The target is the Gp12 protein from Clostridium, or possibly one domain of it.

Target sequence: MKLILNGKEYKVDKITRKKNTIFNEAYEKIKVKAETNAEFNDDDLDLMVAIIVKLYDEQFTEDEVNEDMEVADIIFNFMQVQIEIQSKLNRNIEKAQKAFQKGK

Starting nanobody, numbered sequentially rather than by an antibody scheme: EVQLVESGGGLVQAGGSLRLSCVASGIDFDLLYAAWYRQPPGNERDWVATISLTRTKYADSVKGRFTVSRDNAKNTLYLQMNSLEPEDTATYYCWDYLYDIWGQGTLVTVSS

Folding the sequences together gives this model.
Amino acid sequence: MKLILNGKEYKVDKITRKKNTIFNEAYEKIKVKAETNAEFNDDDLDLMVAIIVKLYDEQFTEDEVNEDMEVADIIFNFMQVQIEIQSKLNRNIEKAQKAFQKGK
Amino acid sequence: EVQLVESGGGLVQAGGSLRLSCVASGIDFDLLYAAWYRQPPGNERDWVATISLTRTKYADSVKGRFTVSRDNAKNTLYLQMNSLEPEDTATYYCWDYLYDIWGQGTLVTVSS
Repeated sequence: MKLILNGKEYKVDKITRKKNTIFNEAYEKIKVKAETNAEFNDDDLDLMVAIIVKLYDEQFTEDEVNEDMEVADIIFNFMQVQIEIQSKLNRNIEKAQKAFQKGK
Repeated sequence: EVQLVESGGGLVQAGGSLRLSCVASGIDFDLLYAAWYRQPPGNERDWVATISLTRTKYADSVKGRFTVSRDNAKNTLYLQMNSLEPEDTATYYCWDYLYDIWGQGTLVTVSS
């Protein structure tokens, strides 16, 4: 997965189980608020920023995100992590299914 | 199975210092967003300080006197309290935002 911060592209190729666990806990908390039309408060935004920085192996800081990334992009990049994890899972399932067919 | 355990409370004279600890167990990752709260006798819990990865925020009443910090290797959150005043008398709680869990609290009493 990747994001753009201050004109620079940052990448993470590997989402470990540890990263996935902490992201899923945060995602469920944020998803519940989005589904009930509750507004995100500063703690929610700070959590999203902390998670993004952690998932990207601290290649950039919380201060850089808060200074240089628009709030809408913070939320978008946080939500995009779920999509990237799901997309990778779907590709791996397809590879396994093709391997079974090939063995026949 | 996730637990927070505060310690380090006690009786201290006004102007003194005290360091509180909050140890997290049952989790296999850093405390990413946590806070200290305090509950004065007969009152509601008040926010004291928040820490994320590298950022800290403080209530106006404690700025310059209290410092929150973290030791990621020990999964421990600290609150260093200096220049204590009788108004700082409270049960101090740590709180983790991600799991929405509280510790049991540790009592700090500041005598005049």

Every structure and outcome described here is a computed prediction, and none has been measured in the laboratory.

Trial 1 makes the mutation Tyr97→Leu in the binder's CDR3, and the variant ranks far lower than the starting design. Tyr97 lies against the target's Lys29, Asp43, Asp44 and Leu47, with a hydrogen bond to Asp44 and another from its backbone to Lys29. With leucine, no reliable arrangement of the complex emerges. Leucine is shorter and has no polar tip, so a likely reading is that this partly acidic site needs a side chain that can both pack and donate a hydrogen bond.

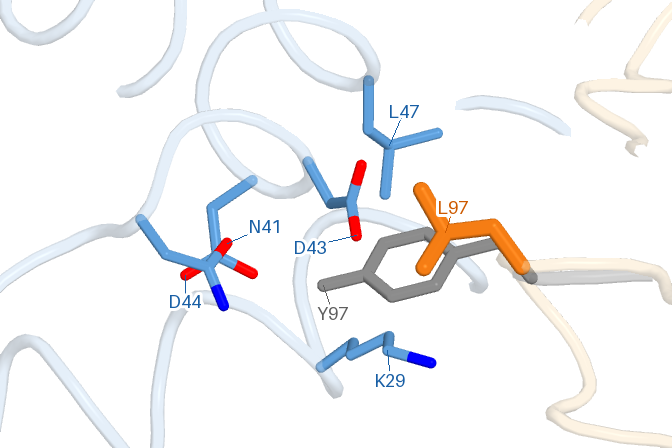
Tyr97→Leu beside the target's Lys29, Asp43, Asp44 and Leu47, with the old side chain in gray, the new one in orange and target residues in blue. Throughout, dashed lines are the polar contacts of just the one model drawn; the text counts only contacts that most of the models share.

In trial 2, the CDR2 mutation Leu53→Asp is predicted to be severely damaging. The binder's Leu53 rests on the target's Ala50, Val53 and Glu62, and its backbone hydrogen-bonds to Glu62. The variant cannot be placed on the target with confidence. Aspartate would bring a negative charge onto a small nonpolar patch beside a glutamate, which probably costs hydrophobic packing and adds repulsion.

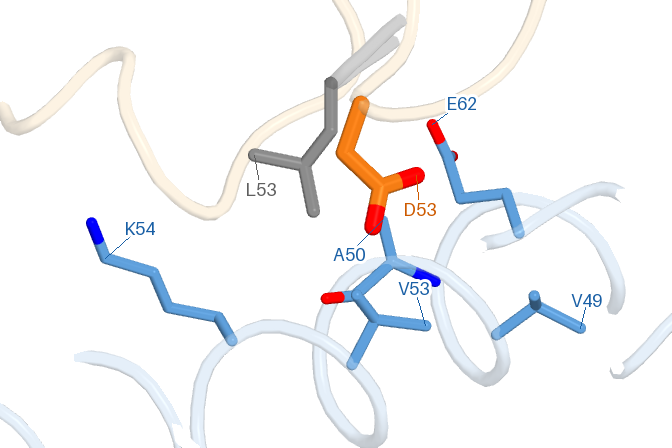
Leu53→Asp near the target's Ala50, Val53, Lys54 and Glu62.

Trial 3 combines Arg55→His + Tyr97→Leu + Leu98→Ser and scores far below the starting design, again without a dependable model of the complex. In CDR2, Arg55 forms a salt bridge with the target's Asp63, which a shorter, mostly neutral histidine is unlikely to keep. In CDR3, Leu98 covers the target's Ile22, Glu25 and Ala26, and serine offers little nonpolar surface in its place. Since Tyr97→Leu is very damaging by itself, the result says little about the other two mutations.

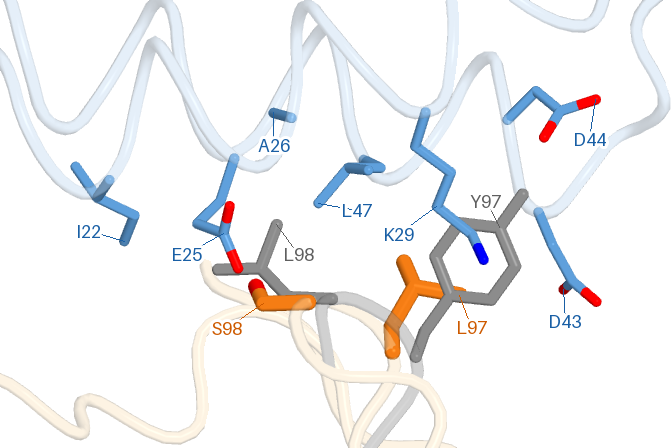
Tyr97→Leu and Leu98→Ser with the target's Ile22, Glu25, Ala26, Lys29, Asp43 and Leu47.

The pair in trial 4, Tyr33→Lys + Tyr97→Ile, is strongly disfavored by the calculation. The binder's Tyr33, in CDR1, packs against and hydrogen-bonds to the target's Asp43 and Asp46, so the two tyrosines together cover a cluster of aspartates. Lysine matches the charge of that cluster but lacks a flat ring, while isoleucine, like leucine, has no polar tip. The variant's placement is uncertain, and either mutation could be responsible.

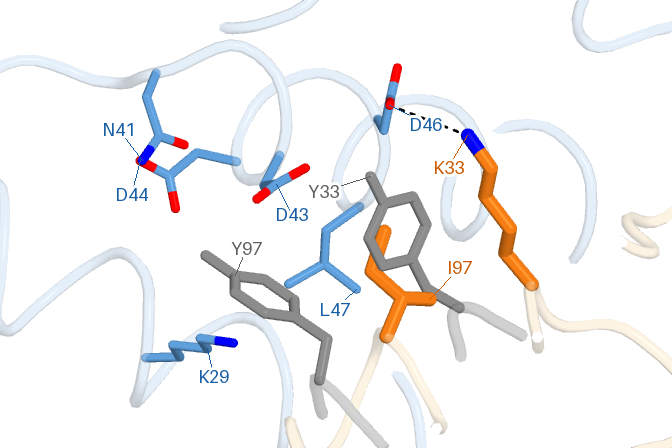
Tyr33→Lys and Tyr97→Ile around the target's Asp43, Asp44, Asp46 and Leu47.

Trial 5 tests Asp28→Ser + Asp30→Asn + Leu53→Asp, which underperforms badly in silico. In CDR1, the backbone of Asp28 hydrogen-bonds to the target's Lys18, and Asp30 forms a salt bridge with the target's Lys54 that neutral asparagine cannot make. No credible complex is found. Leu53→Asp alone has the same effect, so the CDR1 mutations cannot be judged from this trial.

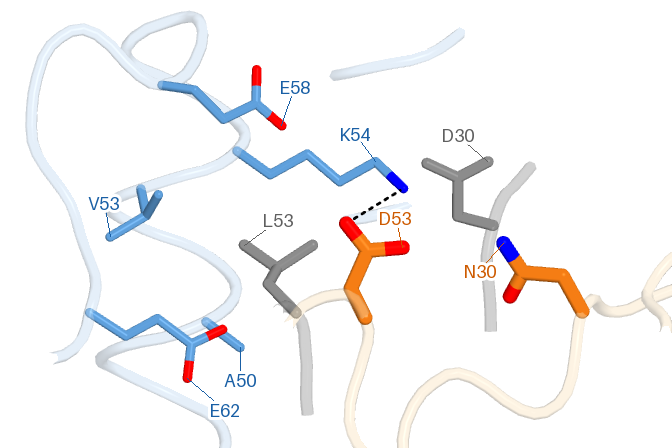
Asp30→Asn and Leu53→Asp near the target's Ala50, Val53, Lys54 and Glu62.

Trial 6 introduces Asp28→Asn + Phe29→Ala, and the variant ranks higher than the starting design. Asn28 touches the target's Thr21 in place of the earlier backbone bond to Lys18. Phe29 had leaned on the target's Lys18 and Ile22, whereas Ala29 makes no lasting contact. Elsewhere, the binder's Leu32 gains the target's Ala50, Asp30 loses its salt bridge to Lys54, and Tyr97 packs less against Asp44.

These contacts do not readily explain the gain. A smaller residue may let CDR1 settle differently, but neither mutation is tested alone. Both are carried forward in what becomes the running best.

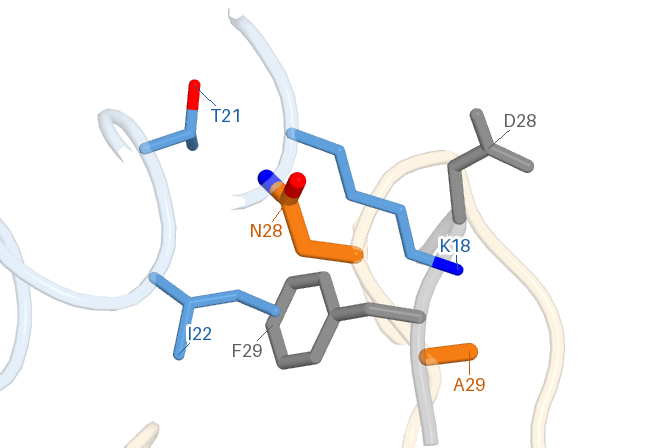
Asp28→Asn and Phe29→Ala beside the target's Lys18, Thr21 and Ile22.

With Arg55→Asp + Tyr97→Asp + Leu98→Glu, trial 7 scores far below the running best and yields no trustworthy complex. Before mutation, the binder's Arg55 forms salt bridges with the target's Asp46 and Asp63, Tyr97 hydrogen-bonds to Asp44, and Leu98 sits on Glu25, Ala26 and Leu47. Each new carboxylate would therefore face an acidic neighbor. Charge repulsion is a plausible cause, though its share at each position is unknown.

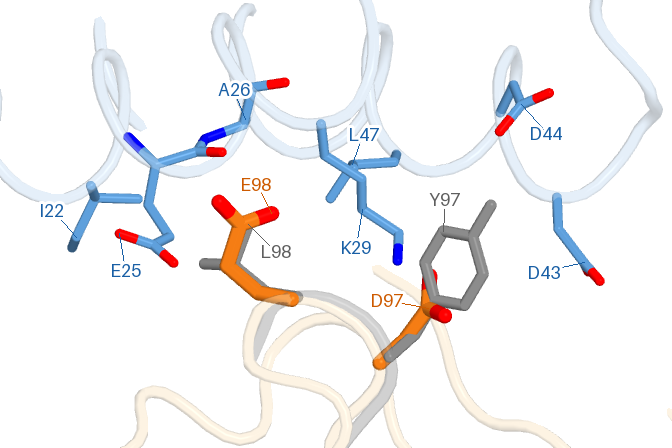
Tyr97→Asp and Leu98→Glu with the target's Glu25, Ala26, Asp43, Asp44 and Leu47.

Trial 8, Leu32→Met + Thr54→Met + Tyr97→Met, is predicted to be highly damaging. In the running best, the binder's Leu32 packs on the target's Ala50 and Ile51, Thr54 holds Glu62 through backbone and side-chain hydrogen bonds, and Tyr97 bonds to Asp44. The variant docks differently: Met32 meets the target's Asn20, Met97 lies against Ile93 with a backbone bond to Asn92, and Met54 has no stable partner. Methionine cannot replace the hydroxyl of threonine or tyrosine, and those losses may be what releases the binder from its original site.

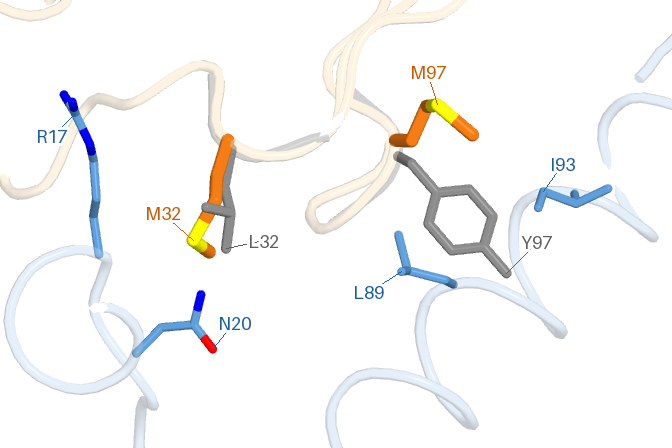
Leu32→Met and Tyr97→Met with the target's Arg17, Asn20, Leu89 and Ile93.

In trial 9, the single mutation Tyr33→Arg ranks far lower than the running best. The tyrosine's packing and hydrogen bonds with the target's Asp43 and Asp46 give way to a complex that cannot be modelled reliably. Arginine might seem an ideal partner for aspartates, but opposite charge is evidently not enough. Together with the earlier lysine variant, this suggests that a long, charged side chain fits poorly in the space the ring occupies.

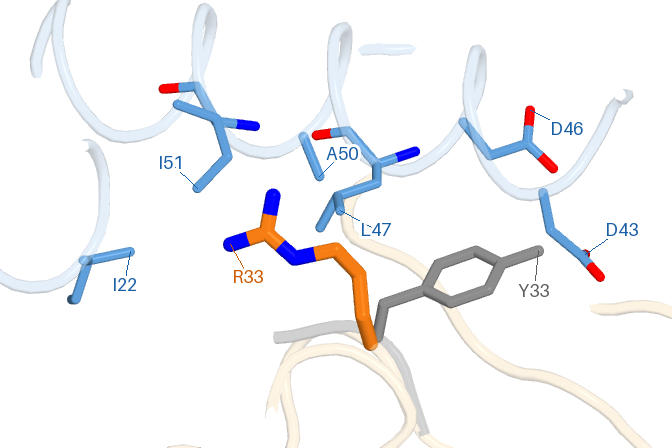
Tyr33→Arg near the target's Asp43, Asp46, Leu47 and Ala50.

Trial 10 makes the mutation Leu53→Val, which outperforms the running best in silico. The binder's new valine keeps the packing on the target's Ala50 and the backbone hydrogen bond to Glu62, while its other packing shifts from the target's Val53 and Glu62 to Glu58. The binder's Thr54 now touches the target's Thr61, and Leu32 moves from Ala50 and Ile51 to Ile22 and Lys54. Unlike aspartate, valine keeps the position nonpolar, and its compact shape may seat CDR2 more comfortably. The mutation joins the running best.

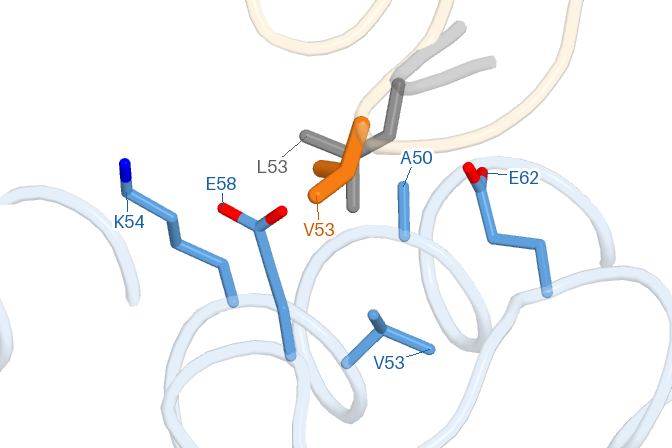
Leu53→Val among the target's Ala50, Val53, Lys54, Glu58 and Glu62.

The mutation in trial 11, Tyr33→Leu, is disfavored by the calculation. Leucine still packs on the target's Asp46 and also reaches Leu47, but the contact with Asp43 and the hydrogen bonds to these aspartates disappear. The binder stays at its site, which suggests that a neutral aliphatic side chain fits here, though less well than the broad tyrosine ring with its hydroxyl.

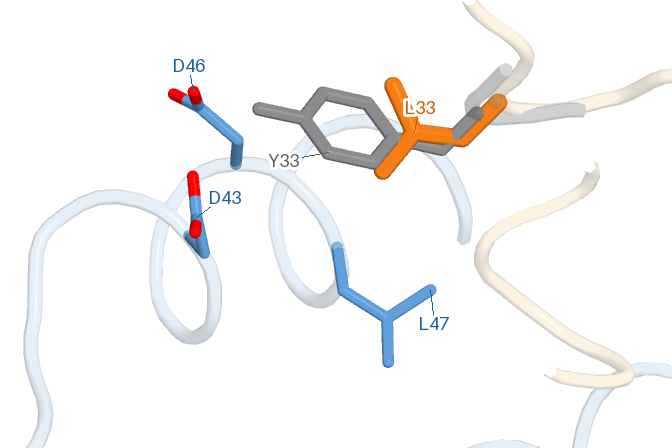
Tyr33→Leu beside the target's Asp43, Asp46 and Leu47.

Trial 12 brings together Leu32→Ile + Lys57→Ser + Tyr97→Lys and scores above the running best. The binder's Ile32 keeps contact with the target's Ile22 and Lys54 and adds Ile51. Lys57, in CDR2, only grazes the target's Asp46 by this stage, so little is lost when serine makes no regular contact. Lys97 gives up Asp44 but retains the backbone bond to Lys29 and the packing on Asp43 and Leu47, and it adds a salt bridge to Asp43 and a hydrogen bond to that residue's backbone.

Nearby, the binder's Ala29 now touches the target's Ile22 and Asp30 regains its salt bridge to Lys54, while Tyr33 loses Asp43 and its hydrogen bond to Asp46. Lysine, like tyrosine, offers a long nonpolar stem ending in a hydrogen-bond donor, a combination that leucine, isoleucine, methionine and aspartate lack. That may be why it suits position 97, but the gain belongs to the three mutations together, and all pass into the running best.

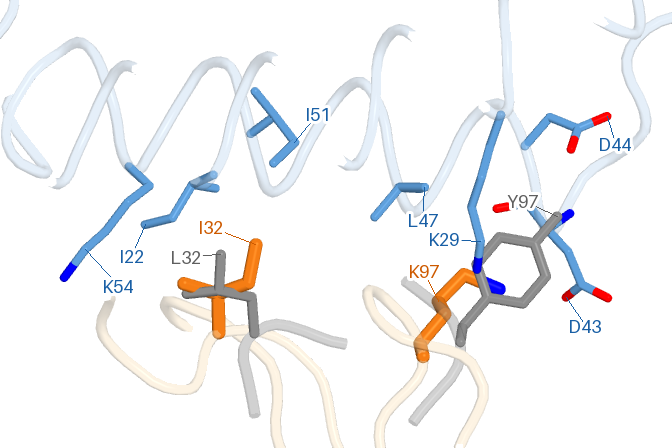
Leu32→Ile and Tyr97→Lys with the target's Ile22, Lys29, Asp43, Leu47, Ile51 and Lys54.

In trial 13, Arg55→Asp + Leu98→Phe underperforms the running best by a wide margin, leaving the binder's position unresolved. Arg55 packs on the target's Glu62 and Asp63 and forms a salt bridge with the latter, so aspartate would turn attraction into repulsion. Leu98 fits against the target's Ile22, Glu25 and Ala26, where a rigid phenyl ring may be too bulky. The two effects cannot be separated.

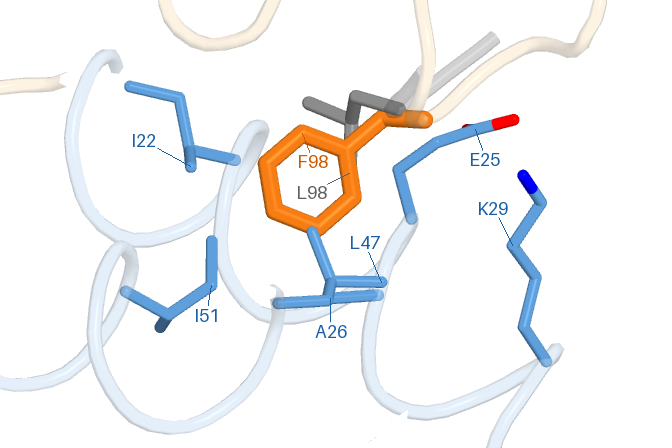
Leu98→Phe near the target's Ile22, Glu25, Ala26 and Lys29.

Trial 14 changes one CDR2 residue, Ser52→Pro, and is heavily disfavored by the calculation. The binder's Ser52 hydrogen-bonds to the target's Glu62, and with proline no convincing complex forms. Proline removes the hydroxyl and constrains the backbone, so it may also distort the stretch from Val53 to Arg55 that holds the same glutamate.

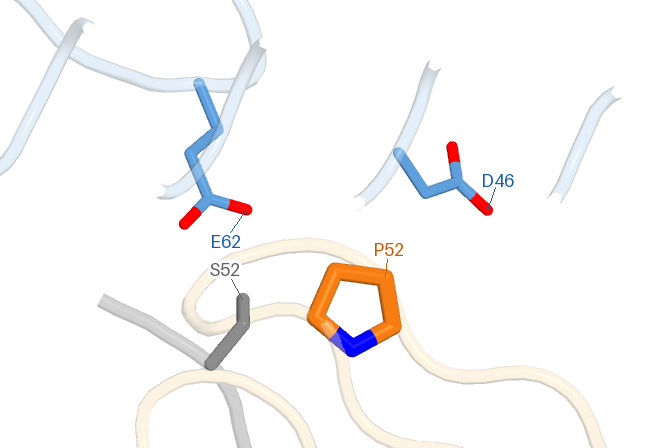
Ser52→Pro with the target's Asp46 and Glu62.

Trial 15 tests Ser52→Tyr + Val53→Arg + Leu98→Arg, which ranks lower than the running best. The binder leaves its contacts with the target's Glu62, Ala50 and Ile22 for a different arrangement. Tyr52 packs on the target's Ala34, Phe76 and Met79, Arg53 hydrogen-bonds to the backbone of Lys33, Thr36 and Ala38, and Arg98 lies against Glu35. All three replacements are larger and probably fit the original site poorly. New contacts elsewhere need not add up to a better predicted interface.

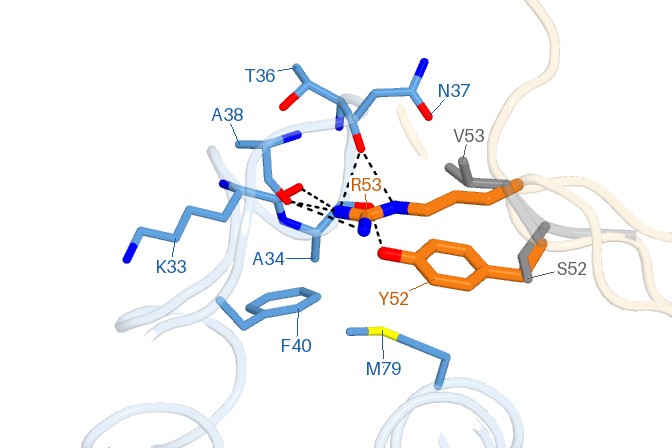
Ser52→Tyr and Val53→Arg with the target's Lys33, Ala34, Thr36, Asn37, Phe40 and Met79.

In trial 16, Tyr33→Gly scores below the running best. By now the binder's Tyr33 packs on the target's Asp46 and Ala50 without hydrogen-bonding to either, and glycine makes no persistent contact. The binder's Ala29 and Ile32 also lose the target's Ile22. The ring therefore seems to matter for its own packing, and perhaps for supporting the rest of CDR1.

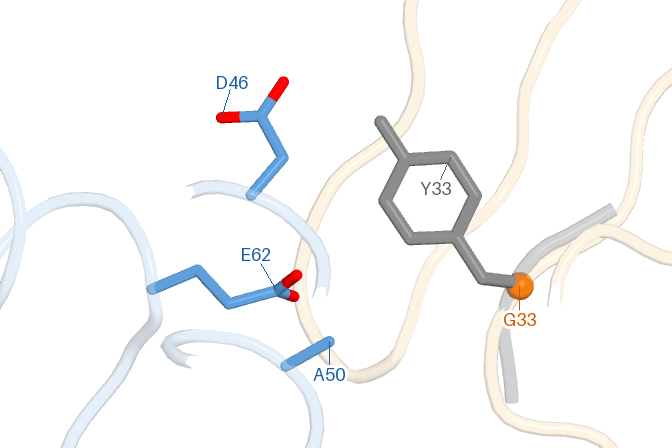
Tyr33→Gly near the target's Asp46, Ala50 and Glu62.

The best design overall is that of trial 12, carrying Asp28→Asn + Phe29→Ala + Leu32→Ile + Leu53→Val + Lys57→Ser + Tyr97→Lys. It ranks far higher than the starting design, and its interface is predicted with confidence.

Final sequence: EVQLVESGGGLVQAGGSLRLSCVASGINADLIYAAWYRQPPGNERDWVATISVTRTSYADSVKGRFTVSRDNAKNTLYLQMNSLEPEDTATYYCWDKLYDIWGQGTLVTVSS

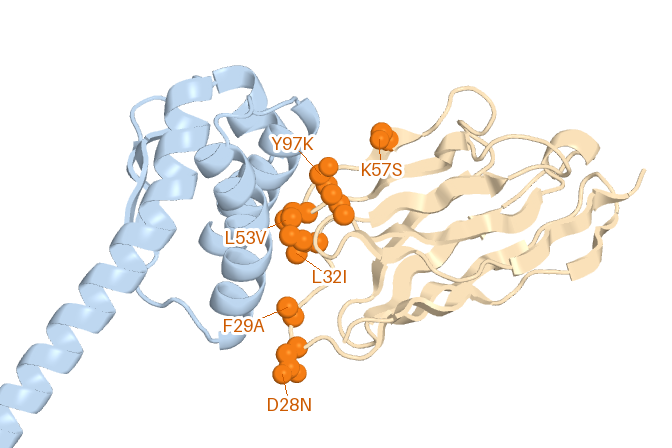
The final complex, with the target in pale blue, the binder in pale orange and the side chains that differ from the start as orange spheres.

Against this target, the predictions favor a binder that covers the nonpolar parts of the helices and offers hydrogen-bond donors to the surrounding acids. In CDR2, they favor small hydroxyl-bearing residues at 52 and 54 to hold the target's Glu62, a compact valine at 53 over Ala50, and arginine at 55 for Asp63. In CDR3, position 97 does best with a long side chain ending in a donor, lysine or tyrosine, across the target's Leu47 and Asp43, with Leu98 on Ile22 and Ala26. In CDR1, tyrosine is preferred at 33 over every alternative tried. The best design also has isoleucine at 32 against the target's Ile22 and Ile51, and aspartate at 30 facing Lys18 and Lys54, while it does without a large side chain at 29 or a charge at 57.

The calculations argue against aspartate at 53, proline at 52, a purely nonpolar residue at 97, and a long positive side chain at 33, even with aspartates nearby. With less certainty, because these changes appear only in combinations, they also disfavor acids at 55, 97 and 98 and bulkier residues at 52, 53 and 98.